Side chains at the interface of a minibinder and a DUF2513 protein

The starting design is a 79-residue minibinder that rests its first and third helices against a mostly loop-built surface of its target, a DUF2513 domain-containing protein from an unclassified Megasphaera. All structures and outcomes here are model predictions, and experiments might show something different.

Target sequence: MRINMDLLRNILLDVADCPAPIVGNSHCFTYPQTSQAEINYHIYLLVNQGYLSGIDASSKTDPYYYLNIGLTLTGQSFLDSVSDDTVWKKTKSYMKEHAIELSFKAISFVATHISTT

Starting design: SPSIKEQKDALIQAARGKKADVKDDMKENPPGSERGIILKIAYESLEIILDILEDIPDKYFSHSILAIILAILAIILKV

A model of the two together, with the target as the first chain:
């Protein structure tokens, strides 16, 4: 399954916008034309990289299932670098134009560069 | 924030998934083995949790009660 940059950002924005420090479980996230399997995989990526916290409740029949999802300090810092819509659009265009391999570090580096120049 | 029903349903789904996985693991771990004993305890604990969550009406649950159940379930989920 390919990584969707917009989906990663939208999940982080939704968790950050929640007034409670714990948002819910993986199935609380729904997006137009996006399968729950794709959403759950992207939540897994964010938890595994330490941008979200969560209790792993994955099983053979329900892979990538997390309870008690929350935003970490690392996740807040990453979101701060990509929260501006103009910066985000430029970050995506820059990475595509220069064929930059997708990673959380690459996204943050490019977004920070755009924000400071 | 999730409602009482949403939190309860999330715990039921997690408990059911783990119970099925534990049952599968028990096929490869004899009841007398150390791992088999742990799996049997986990399976029976999950049955109790599911009985509570499935048989008691939503109106008798609070976010605090569901947080306690989650804390217990989180230990079992590591098995």
């Amino acid at each position: 399954m390919r990584i969707n940059m917009d989906l990663l950002r939208n999940i982080l924005l939704d968790v950050a916008d929640c007034p409670a420090p714990i948002v819910g479980n993986s199935h609380c996230f729904t997006y137009p034309q996006t399968s729950q399997a794709e959403i759950n995989y992207h939540i897994y990526l964010l938890v595994n990289q330490g941008y979200l916290s969560g209790i792993d409740a994955s099983s053979k029949t329900d892979p990538y299932y997390y309870l008690n999802i929350g935003l970490t300090l690392t996740g807040q810092s990453f979101l701060d670098s990509v929260s501006d819509d103009t910066v985000w659009k430029k970050t995506k265009s820059y990475m595509k134009e220069h064929a930059i391999e997708l990673s959380f570090k690459a996204i943050s580096f490019v977004a920070t560069h755009i924000s400071t120049t | 924030s999730p409602s009482i029903k949403e939190q309860k349903d999330a715990l039921i789904q997690a408990a059911r998934g783990k119970k099925a996985d534990v049952k599968d693991d028990m096929k490869e771990n004899p009841p007398g083995s150390e791992r088999g004993i742990i799996l049997k305890i986990a399976y029976e604990s999950l049955e109790i949790i599911l009985d509570i969550l499935e048989d008691i009406p939503d109106k008798y649950f609070s976010h605090s009660i569901l947080a306690i159940i989650l804390a217990i379930l989180a230990i079992i989920l590591k098995v």

The binder's Pro2 lies against target Val23 and Gly24. Along helix 1, Ala10 meets target Asn25 and Tyr65, Gln13 hydrogen-bonds to target His27 and Asp62, and Asp21 and Asp24 engage target Lys60. From helix 3, Leu70 and Ala74 rest on target Ile55, and Leu77 on target Ala57. Each round makes swaps in the working design, the best binder so far, and is judged against it.

Round 1. Problem: What follows from the loop swaps p.Ser1Gln and p.Pro31Ser? Solution: The modelled interface improves, and both are carried forward. Gln1, like serine, only grazes target Cys18 and Val23, while position 31 has no lasting target contact before or after. The contacts do not explain the gain, and neither swap can be credited alone.

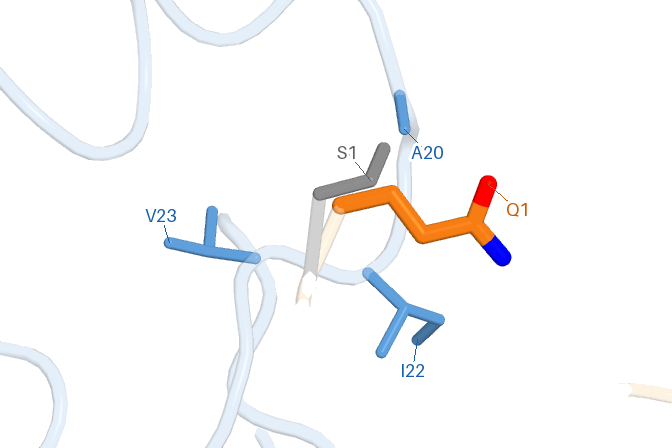
The p.Ser1Gln swap near target Ala20, Ile22 and Val23, with the old side chain gray, the new one orange and target residues blue. Dashes in these pictures mark polar contacts in a single prediction; the text follows the consensus of the predictions, so the two can differ.

Round 2. Problem: How does p.Leu77Arg fare in helix 3? Solution: Computed binding goes down sharply, so leucine stays. Leu77 rests on target Ala57, whereas the arginine variant cannot be placed reliably. A long, charged side chain is probably a poor partner for alanine's methyl group.

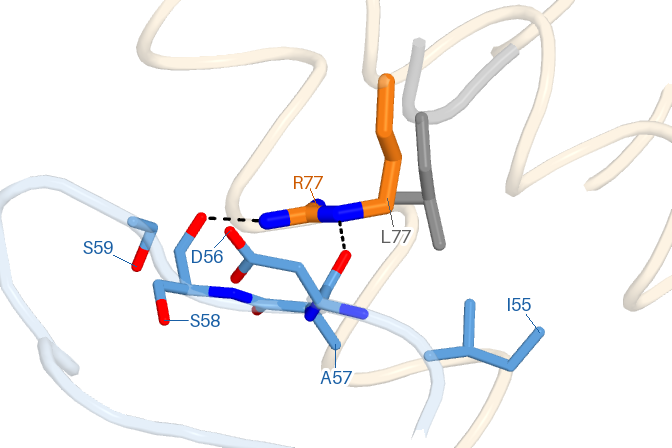
The p.Leu77Arg swap beside target Ile55, Asp56 and Ala57.

Round 3. Problem: What does p.Leu77Met do at the same site? Solution: The modelled interface deteriorates greatly, and the swap is dropped. No dependable binding position emerges. Methionine is nonpolar but unbranched and flexible, which suggests that shape also matters against target Ala57.

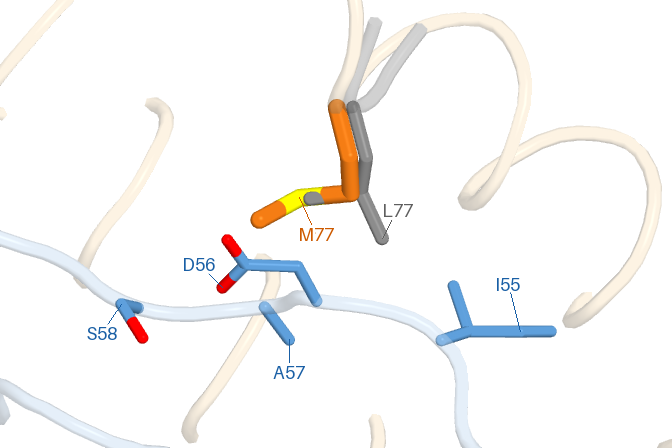
The p.Leu77Met swap near target Ile55 and Ala57.

Round 4. Problem: What comes of p.Lys18Tyr with p.Asp24Glu in helix 1? Solution: This variant is expected to be a much weaker binder and is discarded. Lys18 only brushes target Ser59, while Asp24 forms a salt bridge with target Lys60. The variant's placement is uncertain, and either the bulky ring or the longer acid could be responsible.

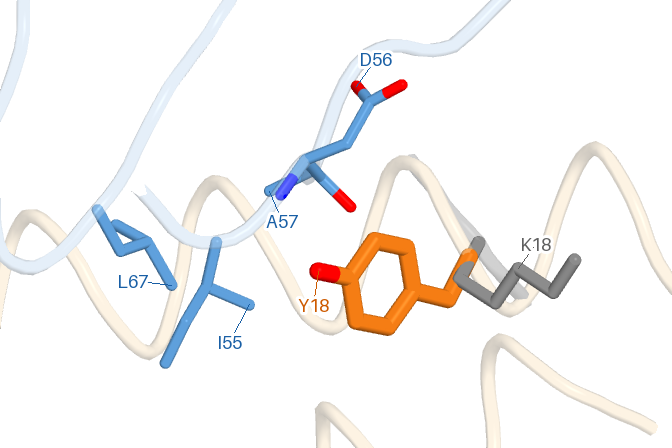
The p.Lys18Tyr swap near target Ile55, Ala57 and Leu67, with the variant overlaid on the earlier pose.

Round 5. Problem: How does the design respond to p.Asp21Asn in helix 1? Solution: Computed binding falls steeply, so aspartate remains. Asp21 nestles against target Ser59 and Lys60 and hydrogen-bonds to the lysine's backbone. Asparagine is similar in size but neutral, and yields no trustworthy arrangement, so the negative charge likely matters.

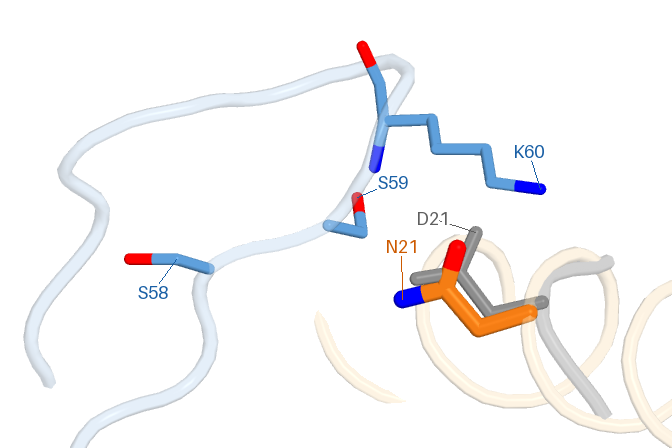
The p.Asp21Asn swap beside target Ser59 and Lys60, superposed on the earlier pose.

Round 6. Problem: What is the effect of p.Ala14Leu in helix 1? Solution: A much weaker binder is expected, and alanine is retained. Ala14 sits just within reach of target Ala57, Tyr65 and Leu67. The leucine variant has no reliable placement, perhaps because the gap is too small for it.

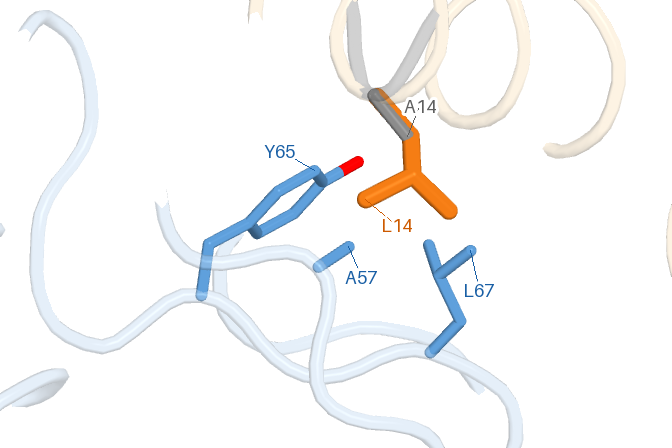
The p.Ala14Leu swap facing target Ala57, Tyr65 and Leu67, overlaid on the earlier pose.

Round 7. Problem: Where does p.Leu70Met in helix 3 lead? Solution: The modelled interface deteriorates, leaving the working design unchanged. Leu70 leans on target Ile55, but with methionine the docking becomes uncertain. Two branched, nonpolar side chains may simply fit together better.

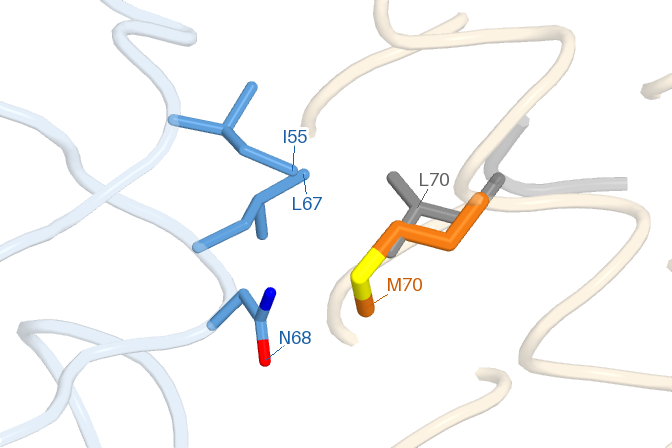
The p.Leu70Met swap near target Ile55, Leu67 and Asn68.

Round 8. Problem: What happens with p.Leu77Phe? Solution: Computed binding goes down, though less than with arginine or methionine, and leucine stays. No convincing arrangement replaces leucine's contact with target Ala57. The rigid, nonpolar ring seems an imperfect substitute in this design.

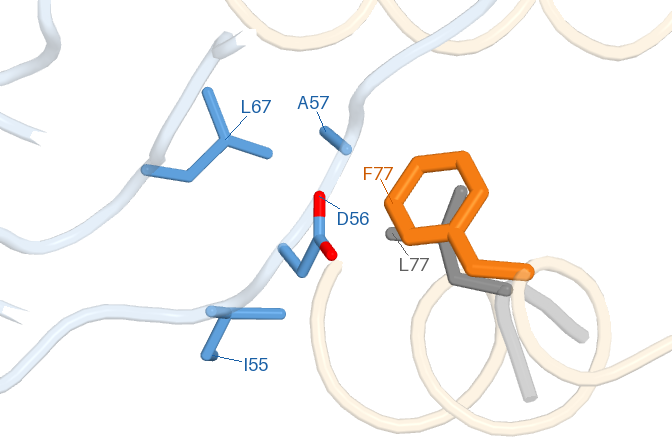
The p.Leu77Phe swap beside target Ile55, Ala57 and Leu67.

Round 9. Problem: How does p.Pro2Ile fare in the opening loop? Solution: The variant is expected to be a stronger binder and becomes the working design. Isoleucine rests on target Gly24, as proline does. Elsewhere, binder Gln7 gains a hydrogen bond to target Asn68, while binder Ala74 loses contact with target Ile55. Releasing proline's backbone constraint may let the binder settle differently.

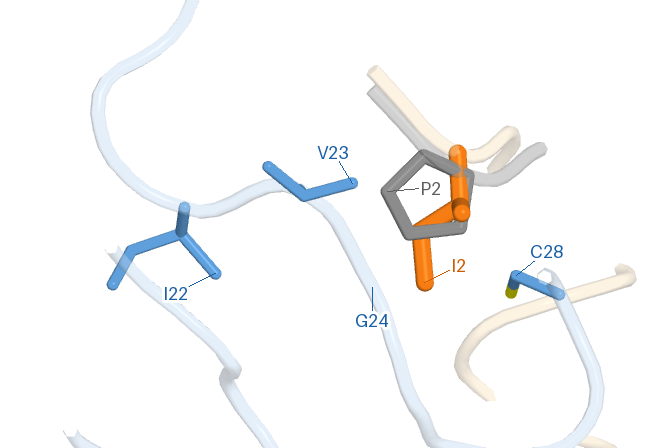
The p.Pro2Ile swap near target Val23, Gly24 and Cys28.

Round 10. Problem: What does p.Gln13His do in helix 1? Solution: The modelled interface improves greatly, and the swap is kept. In the working design, Gln13 hydrogen-bonds to target Asp62 and lies against target Tyr65. Histidine preserves both interactions and also packs against target His27 and Asp62, plausibly because its ring offers a flat face along with a hydrogen-bond donor. Binder Asp25 gains a salt bridge to target Lys60, while binder Ala10 loses its backbone hydrogen bond to target Tyr65.

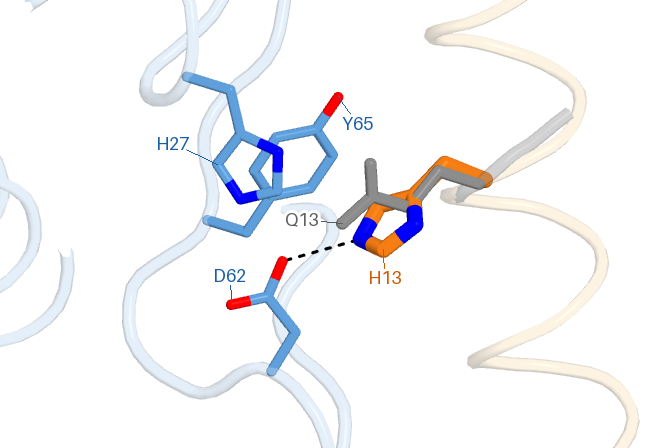
The p.Gln13His swap among target His27, Asp62 and Tyr65.

Round 11. Problem: What results from p.Asp21Pro with p.Asp24His? Solution: Computed binding drops sharply, and both are rejected. Two acids that engage target Lys60 are gone, and the variant cannot be positioned with confidence. Lost charge is a likely cause, although proline may also distort helix 1.

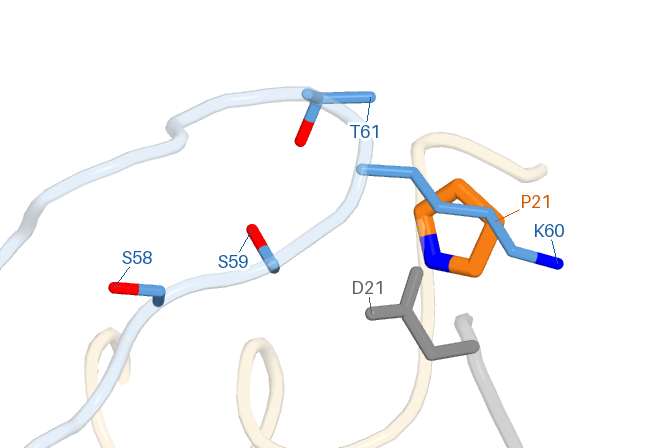
The p.Asp21Pro swap near target Ser59 and Lys60, superposed on the earlier pose.

Round 12. Problem: How do p.Ile2Gln and p.Ala14Ser perform together? Solution: The modelled interface deteriorates, so neither is adopted. Gln2 still meets target Gly24, and Ser14 grazes the same residues as alanine. However, binder Gln7 and Leu70 both lose hold of target Asn68. Either polar replacement might shift the binder slightly.

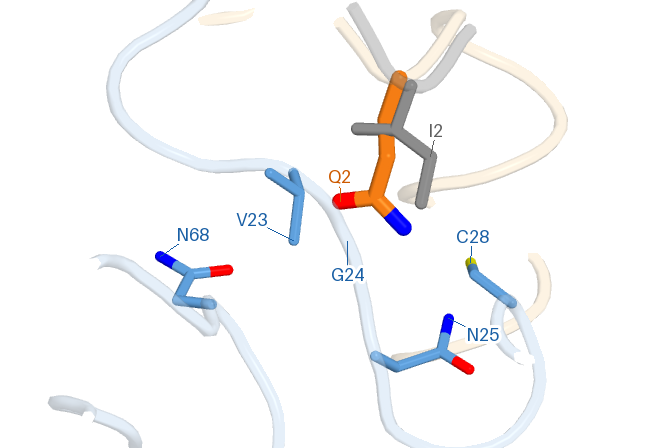
The p.Ile2Gln swap near target Gly24, Cys28 and Asn68.

Round 13. Problem: What comes of pairing p.Ile2Leu with p.Leu77Phe? Solution: Computed binding holds about level, and the working design stands. Leu2 reaches target Cys28 as well as Gly24, and Phe77 spreads from target Ala57 onto Ile55 and Leu67, but binder Ala10 leaves target Asn25. Broader contact brings no net gain. Unlike in round 8, phenylalanine is tolerated, perhaps owing to Leu2 or to the swaps adopted since.

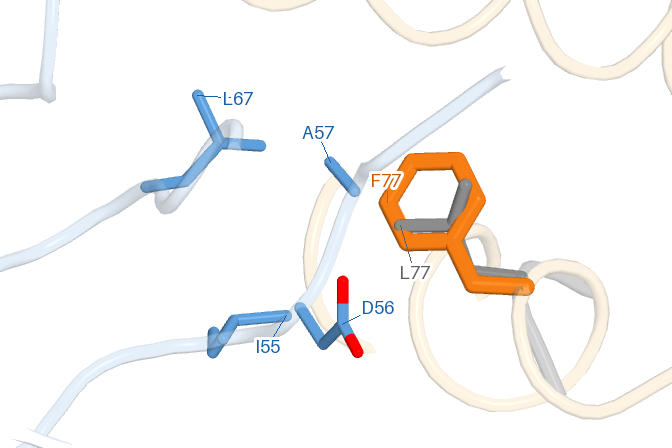
The p.Leu77Phe swap with target Ile55, Ala57 and Leu67.

Round 14. Problem: What follows from p.Ile2Pro with p.Glu6Asp? Solution: The pair is expected to make a weaker binder and is set aside. Position 2 shifts from target Gly24 to Val23, and binder Gln7 loses its hydrogen bond to target Asn68. Neither acid at position 6 of helix 1 holds a lasting target contact. Round 9 points toward proline as the cause, though Asp6 may contribute.

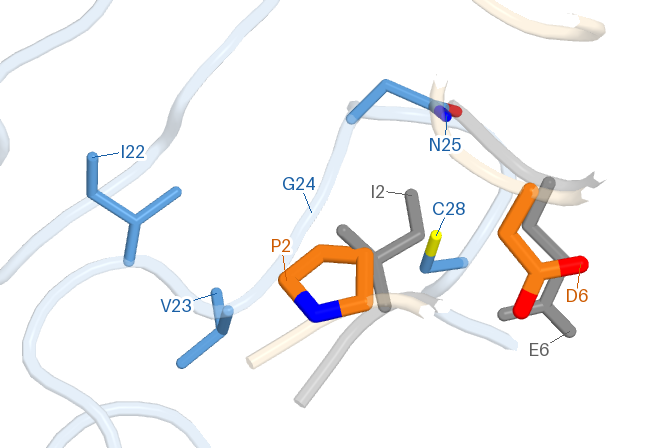
The p.Ile2Pro and p.Glu6Asp swaps near target Val23, Gly24 and Asn25.

Round 15. Problem: How does p.Leu70Glu fare alongside p.Leu77Phe? Solution: The modelled interface deteriorates greatly, and both leucines stay. Glu70 still meets target Ile55 and trades packing on target Asn68 for a hydrogen bond, while Phe77 covers target Ile55 and Ala57. Binder Ile2, Gln7 and Ala10 lose their respective contacts with target Gly24, Asn68 and Asn25. A charge beside nonpolar Ile55 is a plausible cost, but phenylalanine may share the blame.

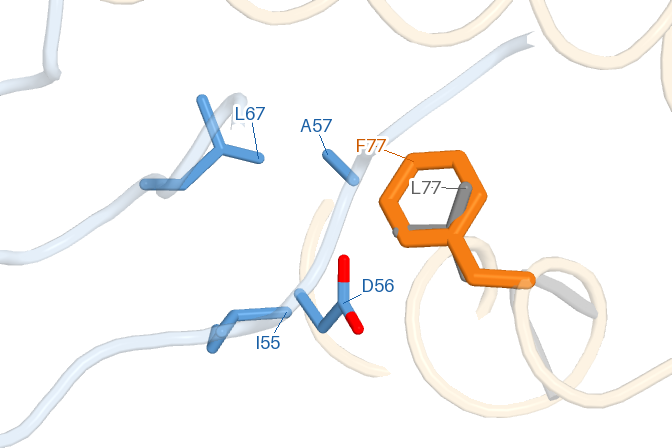
The p.Leu77Phe swap near target Ile55, Asp56 and Ala57.

Round 16. Problem: What is the effect of p.Ile2Val with p.His13Phe? Solution: Computed binding goes down a long way, and neither is kept. The shorter Val2 only skims target Gly24 and its neighbours. Phe13 lies against target His27, Asp62 and Tyr65 as histidine does, but cannot hydrogen-bond to Asp62. Either loss could account for the decline.

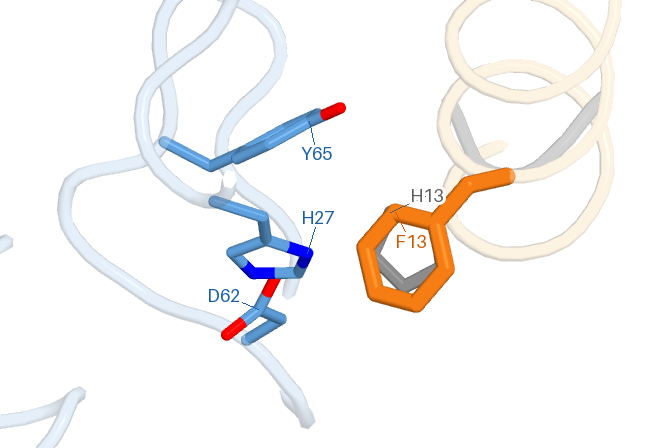
The p.His13Phe swap among target His27, Asp62 and Tyr65.

The best design overall comes from round 10 and carries p.Ser1Gln, p.Pro2Ile, p.Gln13His and p.Pro31Ser. It is expected to be a much stronger binder than the start, and its interface is predicted with confidence.

Final design: QISIKEQKDALIHAARGKKADVKDDMKENPSGSERGIILKIAYESLEIILDILEDIPDKYFSHSILAIILAILAIILKV

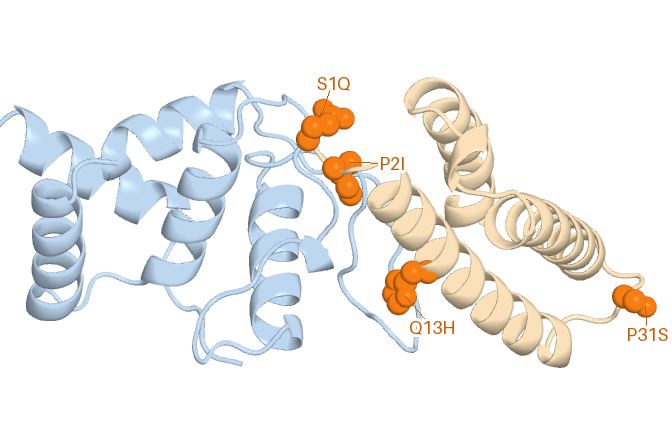
The whole final complex, with the target pale blue, the binder pale orange and side chains that differ from the start as orange spheres.

For this target, the predictions favor a binder with a hydrogen-bonding ring, histidine, at position 13 among target His27, Asp62 and Tyr65. They favor aspartates at binder positions 21, 24 and 25 around target Lys60, with the clearest evidence at 21. Branched, nonpolar side chains suit the other anchors: isoleucine at position 2 against target Gly24, and leucines at 70 and 77 against target Ile55 and Ala57. Binder Gln7 bonding to target Asn68 and Ala10 resting on target Asn25 complete the preferred arrangement.

The predictions argue against proline at binder position 2, bulk at 14, loss of the charge at 21, and methionine or charged side chains at 70 and 77, although glutamate at 70 appears only in a pair. Phenylalanine at 77 is at best tolerated, even where it touches more of the target.